User: The target is coatomer subunit delta from Dikarya, possibly a single domain of it.

Target sequence: MVVLAASICTKGGKPVISRQFREMPRSRIDRLLTSFPKLIPANSQHTSIEAQDVCYVYQLLEDLYILLITNKGSNILQDIDTLHLFVS

Starting minibinder: MKARTFKIIAKFVEFYDFTDDDGDFYLYDDDDDDDFTASVYVIGNTIVVVLRSPNGDEAYAVYSDGKFYIETDNAKLFRRLARIVKRLLQ

Here is the predicted structure of the unmutated complex.
Amino acid sequence: MVVLAASICTKGGKPVISRQFREMPRSRIDRLLTSFPKLIPANSQHTSIEAQDVCYVYQLLEDLYILLITNKGSNILQDIDTLHLFVS
Amino acid sequence: MKARTFKIIAKFVEFYDFTDDDGDFYLYDDDDDDDFTASVYVIGNTIVVVLRSPNGDEAYAVYSDGKFYIETDNAKLFRRLARIVKRLLQ
């Protein structure tokens, strides 16, 4: 699995809960989560954002973002499908 | 309004607890002062939140049937667990 972590965040960018799937410092996860809301385009219909080292795949559910942080080699279409199953 | 955020968190834990590996779910609270850790476990319809102090002291909050029960004699752990639980129910 190339998914590094999953999280739920508020629209203001505060994480609520996270699960780490790969070993890494908690500080790296926290920095990735803090950076995420800054990358979302206004009124965007995109469900993924490619950043320098990772990709963010996300879905809005009510007032929360459901987020996957993946390696750049990840199958983004599969990751989007995973989020669709979660929100359904 | 009901525990809408709580339902989403419970679903998140159930959805991502499918691996055989031990994985910690990290709950964030609004207070940044610490070395305390909060972990969450879902067992059927029961949610357990475990708060651990840096001294190794633990306290538990159990949610079942729409109610939280907090099991600790430590007032500091109690207050912190109560704050975490209150945030989960909003």

Reply: Every structure and binding verdict here comes from prediction, not measurement.

User: What does D17G+D24Q+Y28L do to the binder?

Reply: It is predicted to be very harmful. The binder's loop residue Y28 originally lies along target P15 to S18 and hydrogen-bonds to S18 and D30, while binder D17 and D24 only graze the target. Losing the tyrosine is a plausible cause, but the changes come together and the variant cannot be placed reliably.

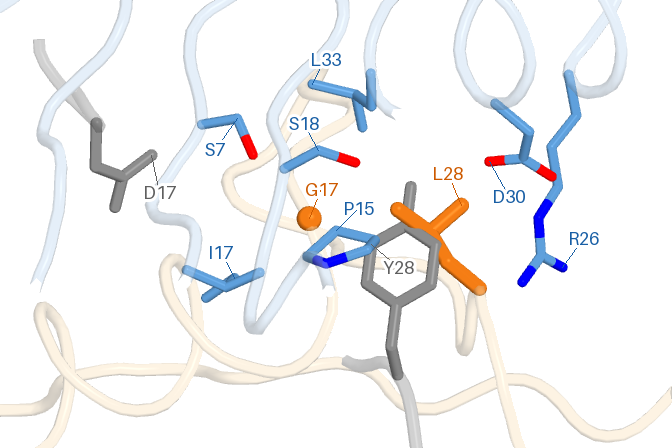
Y28L and D17G overlaid on the earlier pose, with old side chains gray, new ones orange and target residues, including P15, S18 and D30, blue. Throughout, dashed lines are the polar contacts of just the one model drawn; the text goes by what most predictions agree on, which may be fewer bonds.

User: What about F25W?

Reply: This step is predicted to be harmful. F25, in the binder's first strand, rests against target I17 and R19. The larger ring may fit poorly in these surroundings, though there is no dependable model of its contacts.

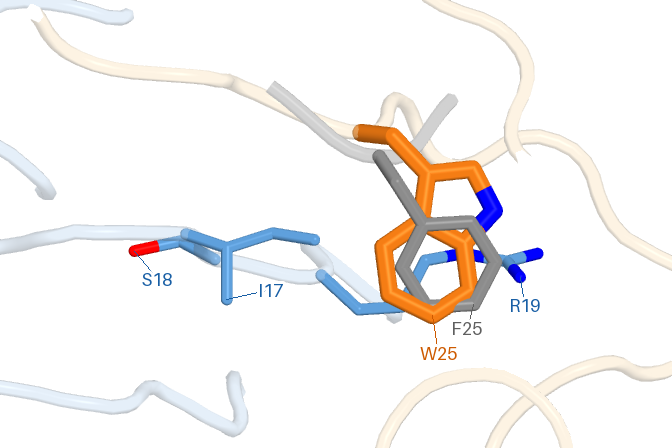
F25W beside target I17, S18 and R19.

User: And I8V+Y26F?

Reply: The prediction is strongly harmful, with the binding position uncertain. I8, in the binder's first helix, meets target L61 and L64, which a shorter valine may struggle to reach. Binder Y26 pairs with target S18 through the backbone, a bond phenylalanine could in principle keep.

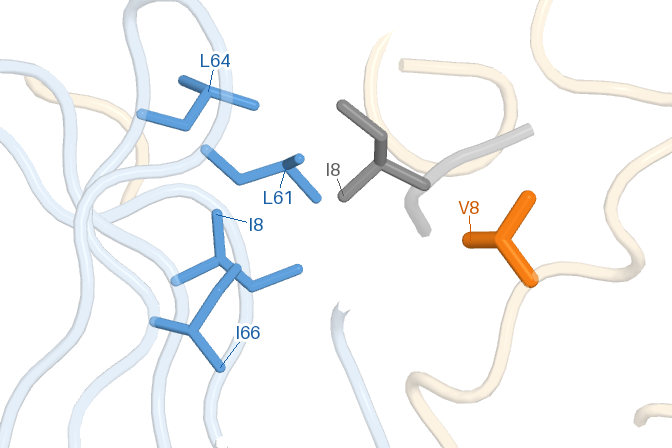
I8V overlaid on the earlier pose, near target I8, L61, L64 and I66.

User: How does F15A+G23W fare?

Reply: The pair is expected to be harmful. Binder F15 covers target T82, L85 and F86, while loop residue G23 only skims target R19. Alanine removes a hydrophobic ring and tryptophan may strain the loop, but without a reliable complex either could be responsible.

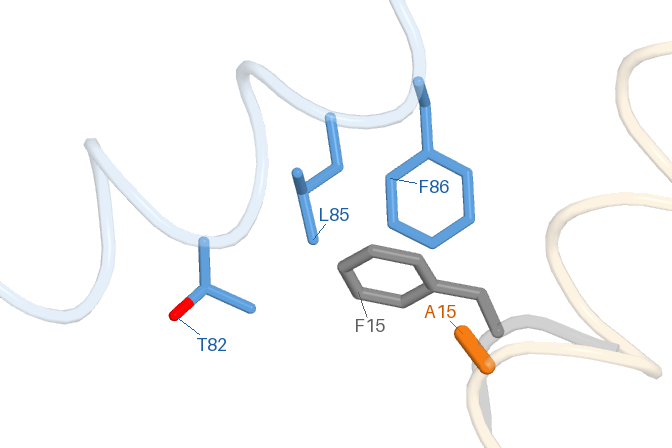
F15A facing target T82, L85 and F86.

User: What happens with Y26I+Y28N+R87F?

Reply: These are predicted to be very harmful, and no clear placement emerges. Binder Y26 and Y28 originally pair with the target strand at S18 and V16, whereas R87, in the binder's second helix, has no lasting contact. Removing both rings may undermine that pairing.

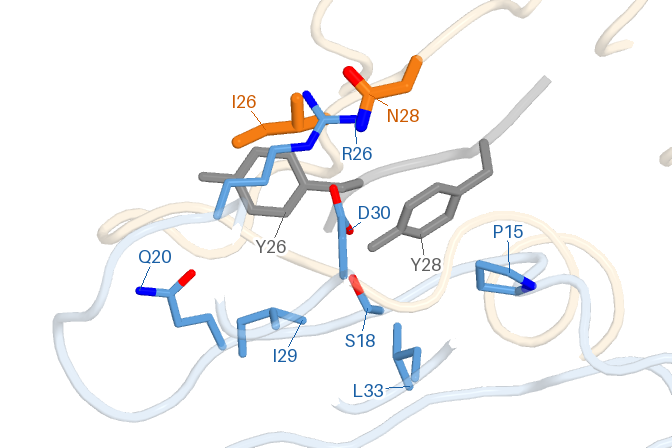
Y28N and Y26I overlaid on the earlier pose, near target P15, S18, R26 and D30.

User: What about V13A+R87M?

Reply: A harmful effect is predicted, so the starting sequence remains the working design. Binder V13 only brushes target I17, R87 has no stable partner, and the variant's position is unresolved. The contacts do not explain this result.

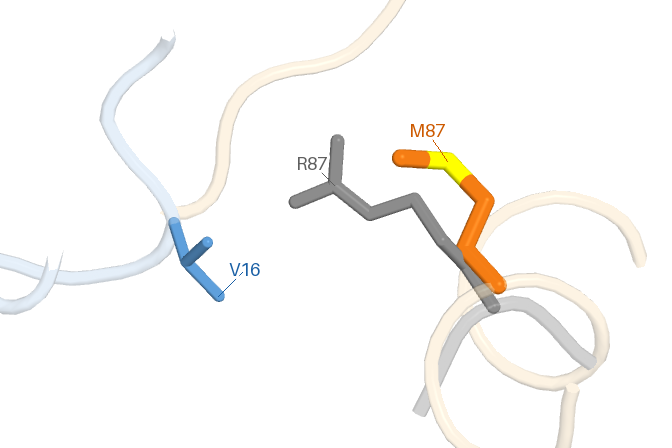
R87M overlaid on the earlier pose, near target V16.

User: What does Y16F do?

Reply: It is predicted to be helpful and enters the working design. Like the tyrosine, F16 in the binder's helix sits against target A6, F21 and L68, with a backbone hydrogen bond to R19. This greasy pocket probably prefers a ring without a hydroxyl, which is costly to bury unpaired. Nearby, binder F12 gains target R19 and I66, and binder I8 trades target L64 for target I8.

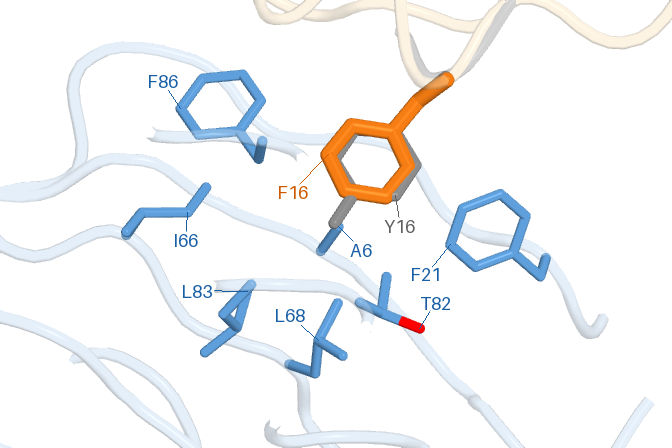
Y16F among target A6, F21, I66, L68 and F86.

User: And T5R+D21P?

Reply: The pair is computed to be helpful, and both are carried forward. Binder T5 has no regular contact, whereas R5 just reaches target T10 and L64. P21 gives up the aspartate's faint touch on target R19 but may stiffen the binder's loop. Elsewhere, binder I8 returns from target I8 to L64, Y28 gains a hydrogen bond to target D30, and binder V40 replaces I9 and L27 against target I17. Neither change can be credited alone.

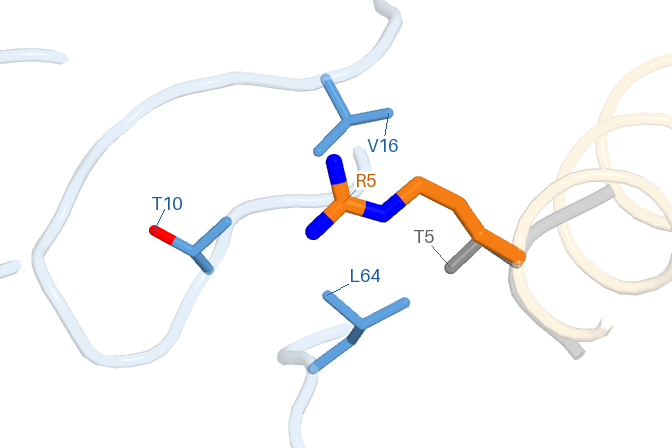
T5R near target T10, V16 and L64.

User: How about D24T?

Reply: It is predicted to be harmless but about neutral, so the working design keeps D24. Either residue at this strand position only skirts target S18, R19 and Q20, which may explain the tolerance.

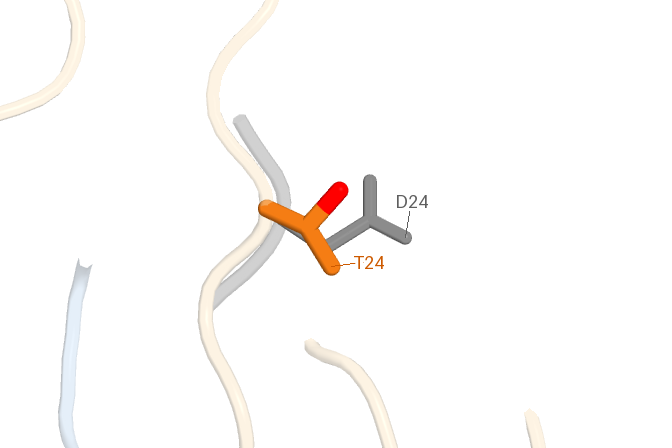
D24T, with no target residue close enough to draw.

User: What comes of Y26N+L27Y?

Reply: This step is modelled as very harmful, leaving no trustworthy placement. Besides its backbone pairing, binder Y26 now leans on target R26, while L27 lightly touches target V16 and I17. Asparagine offers less surface and favors strands less, and tyrosine at 27 may crowd its neighbors.

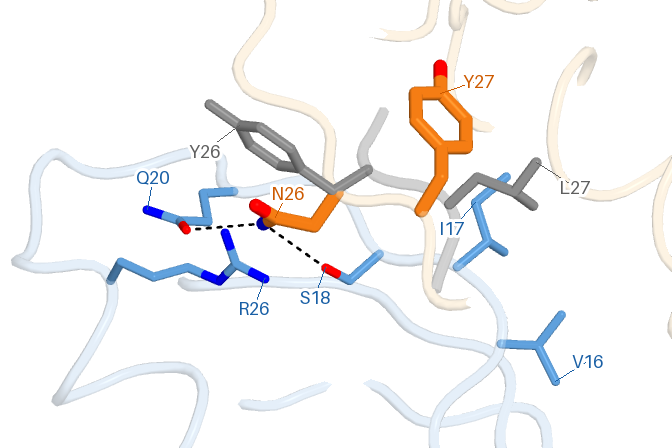
Y26N and L27Y beside target V16, I17, S18, Q20 and R26.

User: And I9K+F18Y?

Reply: Together they are predicted to be severely harmful. In the binder's helix, I9 contacts target V16 and F18 contacts target F21. Adding a charge and a hydroxyl at these nonpolar contacts may be costly, although the new arrangement is uncertain.

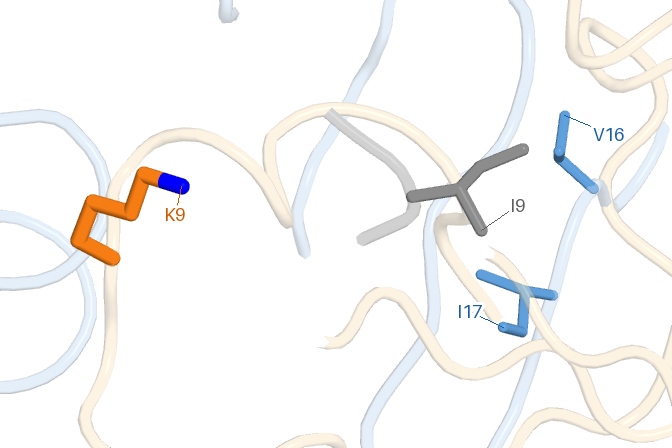
I9K overlaid on the earlier pose, near target V16 and I17.

User: What does L27V do?

Reply: The prediction is harmful. V27 settles against target I17, which leucine only grazes, and binder R87 gains target P15 and V16. However, binder F12 loses target I66, V40 loses target I17, and Y28 loses its hydrogen bond to target D30. Those losses seem to outweigh the gains.

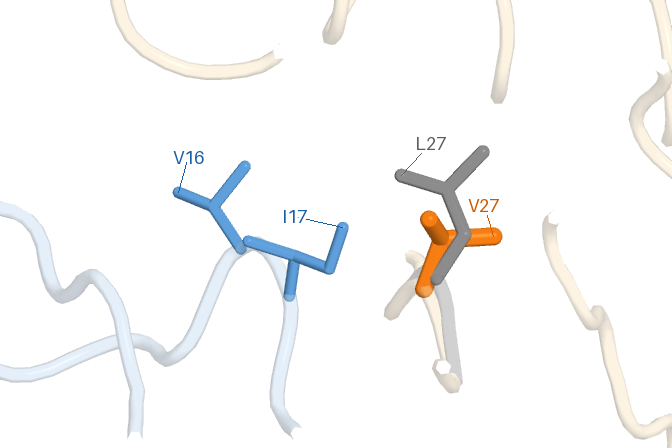
L27V beside target V16 and I17.

User: What about F12G+D22E+Y28I?

Reply: The set is expected to be very harmful, with no convincing complex. Binder F12 fills a pocket that includes target A6, I8, I17, I66 and F86. Glycine would empty it and could loosen the helix, while isoleucine at 28 cannot make tyrosine's side-chain hydrogen bonds. Binder D22 has no persistent contact to lose.

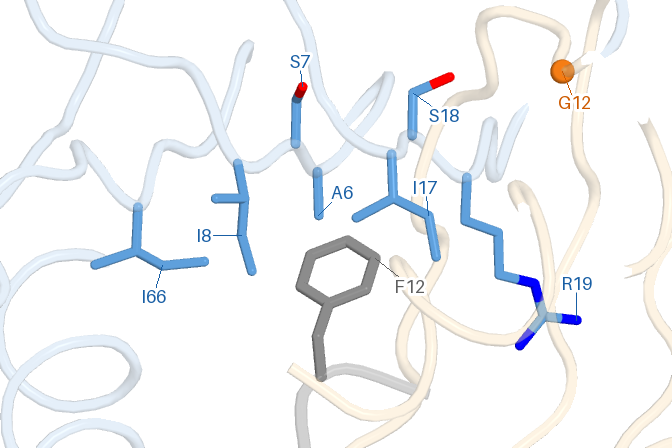
F12G overlaid on the earlier pose, among target A6, I8, I17 and I66.

User: How does I8Q+F15N fare?

Reply: It is predicted to be highly harmful. Binder Q8 keeps target L64 and hydrogen-bonds to E62, but loses L61. Binder N15 still touches target F86 and bonds to its backbone, but loses T82 and L85. The new hydrogen bonds apparently fail to repay the lost hydrophobic packing.

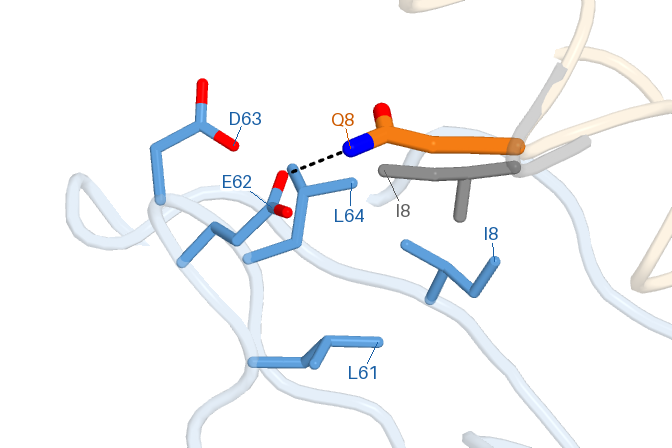
I8Q near target I8, L61, E62 and L64.

User: And F12V?

Reply: This change alone is predicted to be very harmful. Valine keeps target I8, I66 and F86 but no longer reaches A6, S7, I17 or S18. Binder I9 and F18 also lose their hold on target V16 and F21. Hydrophobic character seems insufficient here without the ring's size.

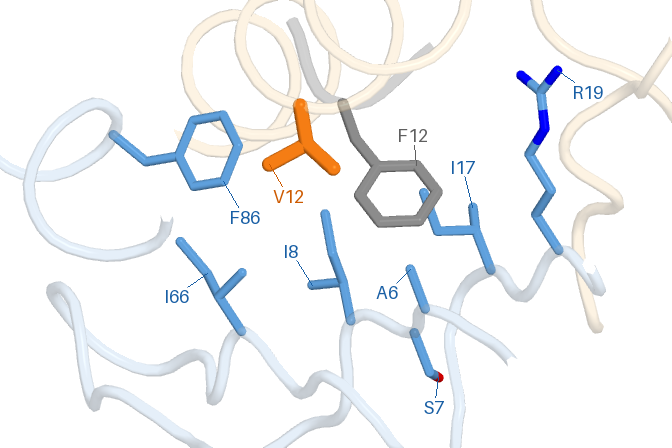
F12V among target A6, I8, I17, I66 and F86.

User: What happens with T19Y+F25W+L27V?

Reply: The combination is predicted to be helpful and becomes the working design. Binder Y19 rests on target F21, where T19 has no consistent contact in the preceding design. W25 keeps target I17 and R19 and adds S18, while V27 stays peripheral. Binder D17 gains a salt bridge to target R19, and F16 swaps its backbone bond to that arginine for packing.

F25W and L27V are each predicted to be harmful alone, with F25W judged on the starting design. Y19 may compensate, or the changes may fit only in company; this step cannot separate those explanations.

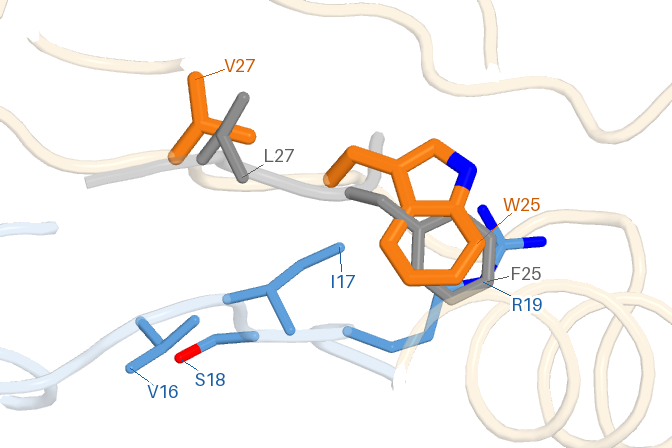
F25W and L27V beside target V16, I17, S18 and R19.

User: Which design is best overall?

Reply: The one carrying T5R+Y16F+T19Y+D21P+F25W+L27V, which is predicted to bind far better than the start and has a confidently modelled interface.

Final sequence: MKARRFKIIAKFVEFFDFYDPDGDWYVYDDDDDDDFTASVYVIGNTIVVVLRSPNGDEAYAVYSDGKFYIETDNAKLFRRLARIVKRLLQ

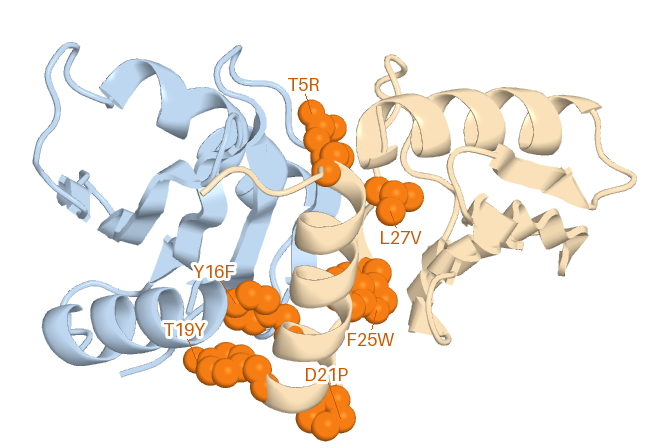
The final complex, with the target pale blue, the binder pale orange and side chains that differ from the start as orange spheres.

User: What does this target want from a binder?

Reply: The predictions favor a helix with a bulky hydrophobic face. The clearest evidence is for phenylalanine over valine at binder position 12, spanning target A6, I17 and F86, and for phenylalanine over tyrosine at 16, against target A6, F21 and L68. Combined changes also support binder I8 against target L61 and L64, F15 against target T82, L85 and F86, and Y19 against target F21.

Beside the helix, they favor a strand that pairs with the target's backbone around S18 and Q20, with aromatic residues at binder positions 25, 26 and 28. Binder D17 offers target R19 an opposite charge, and position 24 tolerates aspartate or threonine. Binder R5 and P21 are supported only as a pair, and W25 and V27 only together with Y19.

The predictions argue against shrinking the hydrophobic anchors, making them polar even for new hydrogen bonds, or stripping the rings from the pairing segment.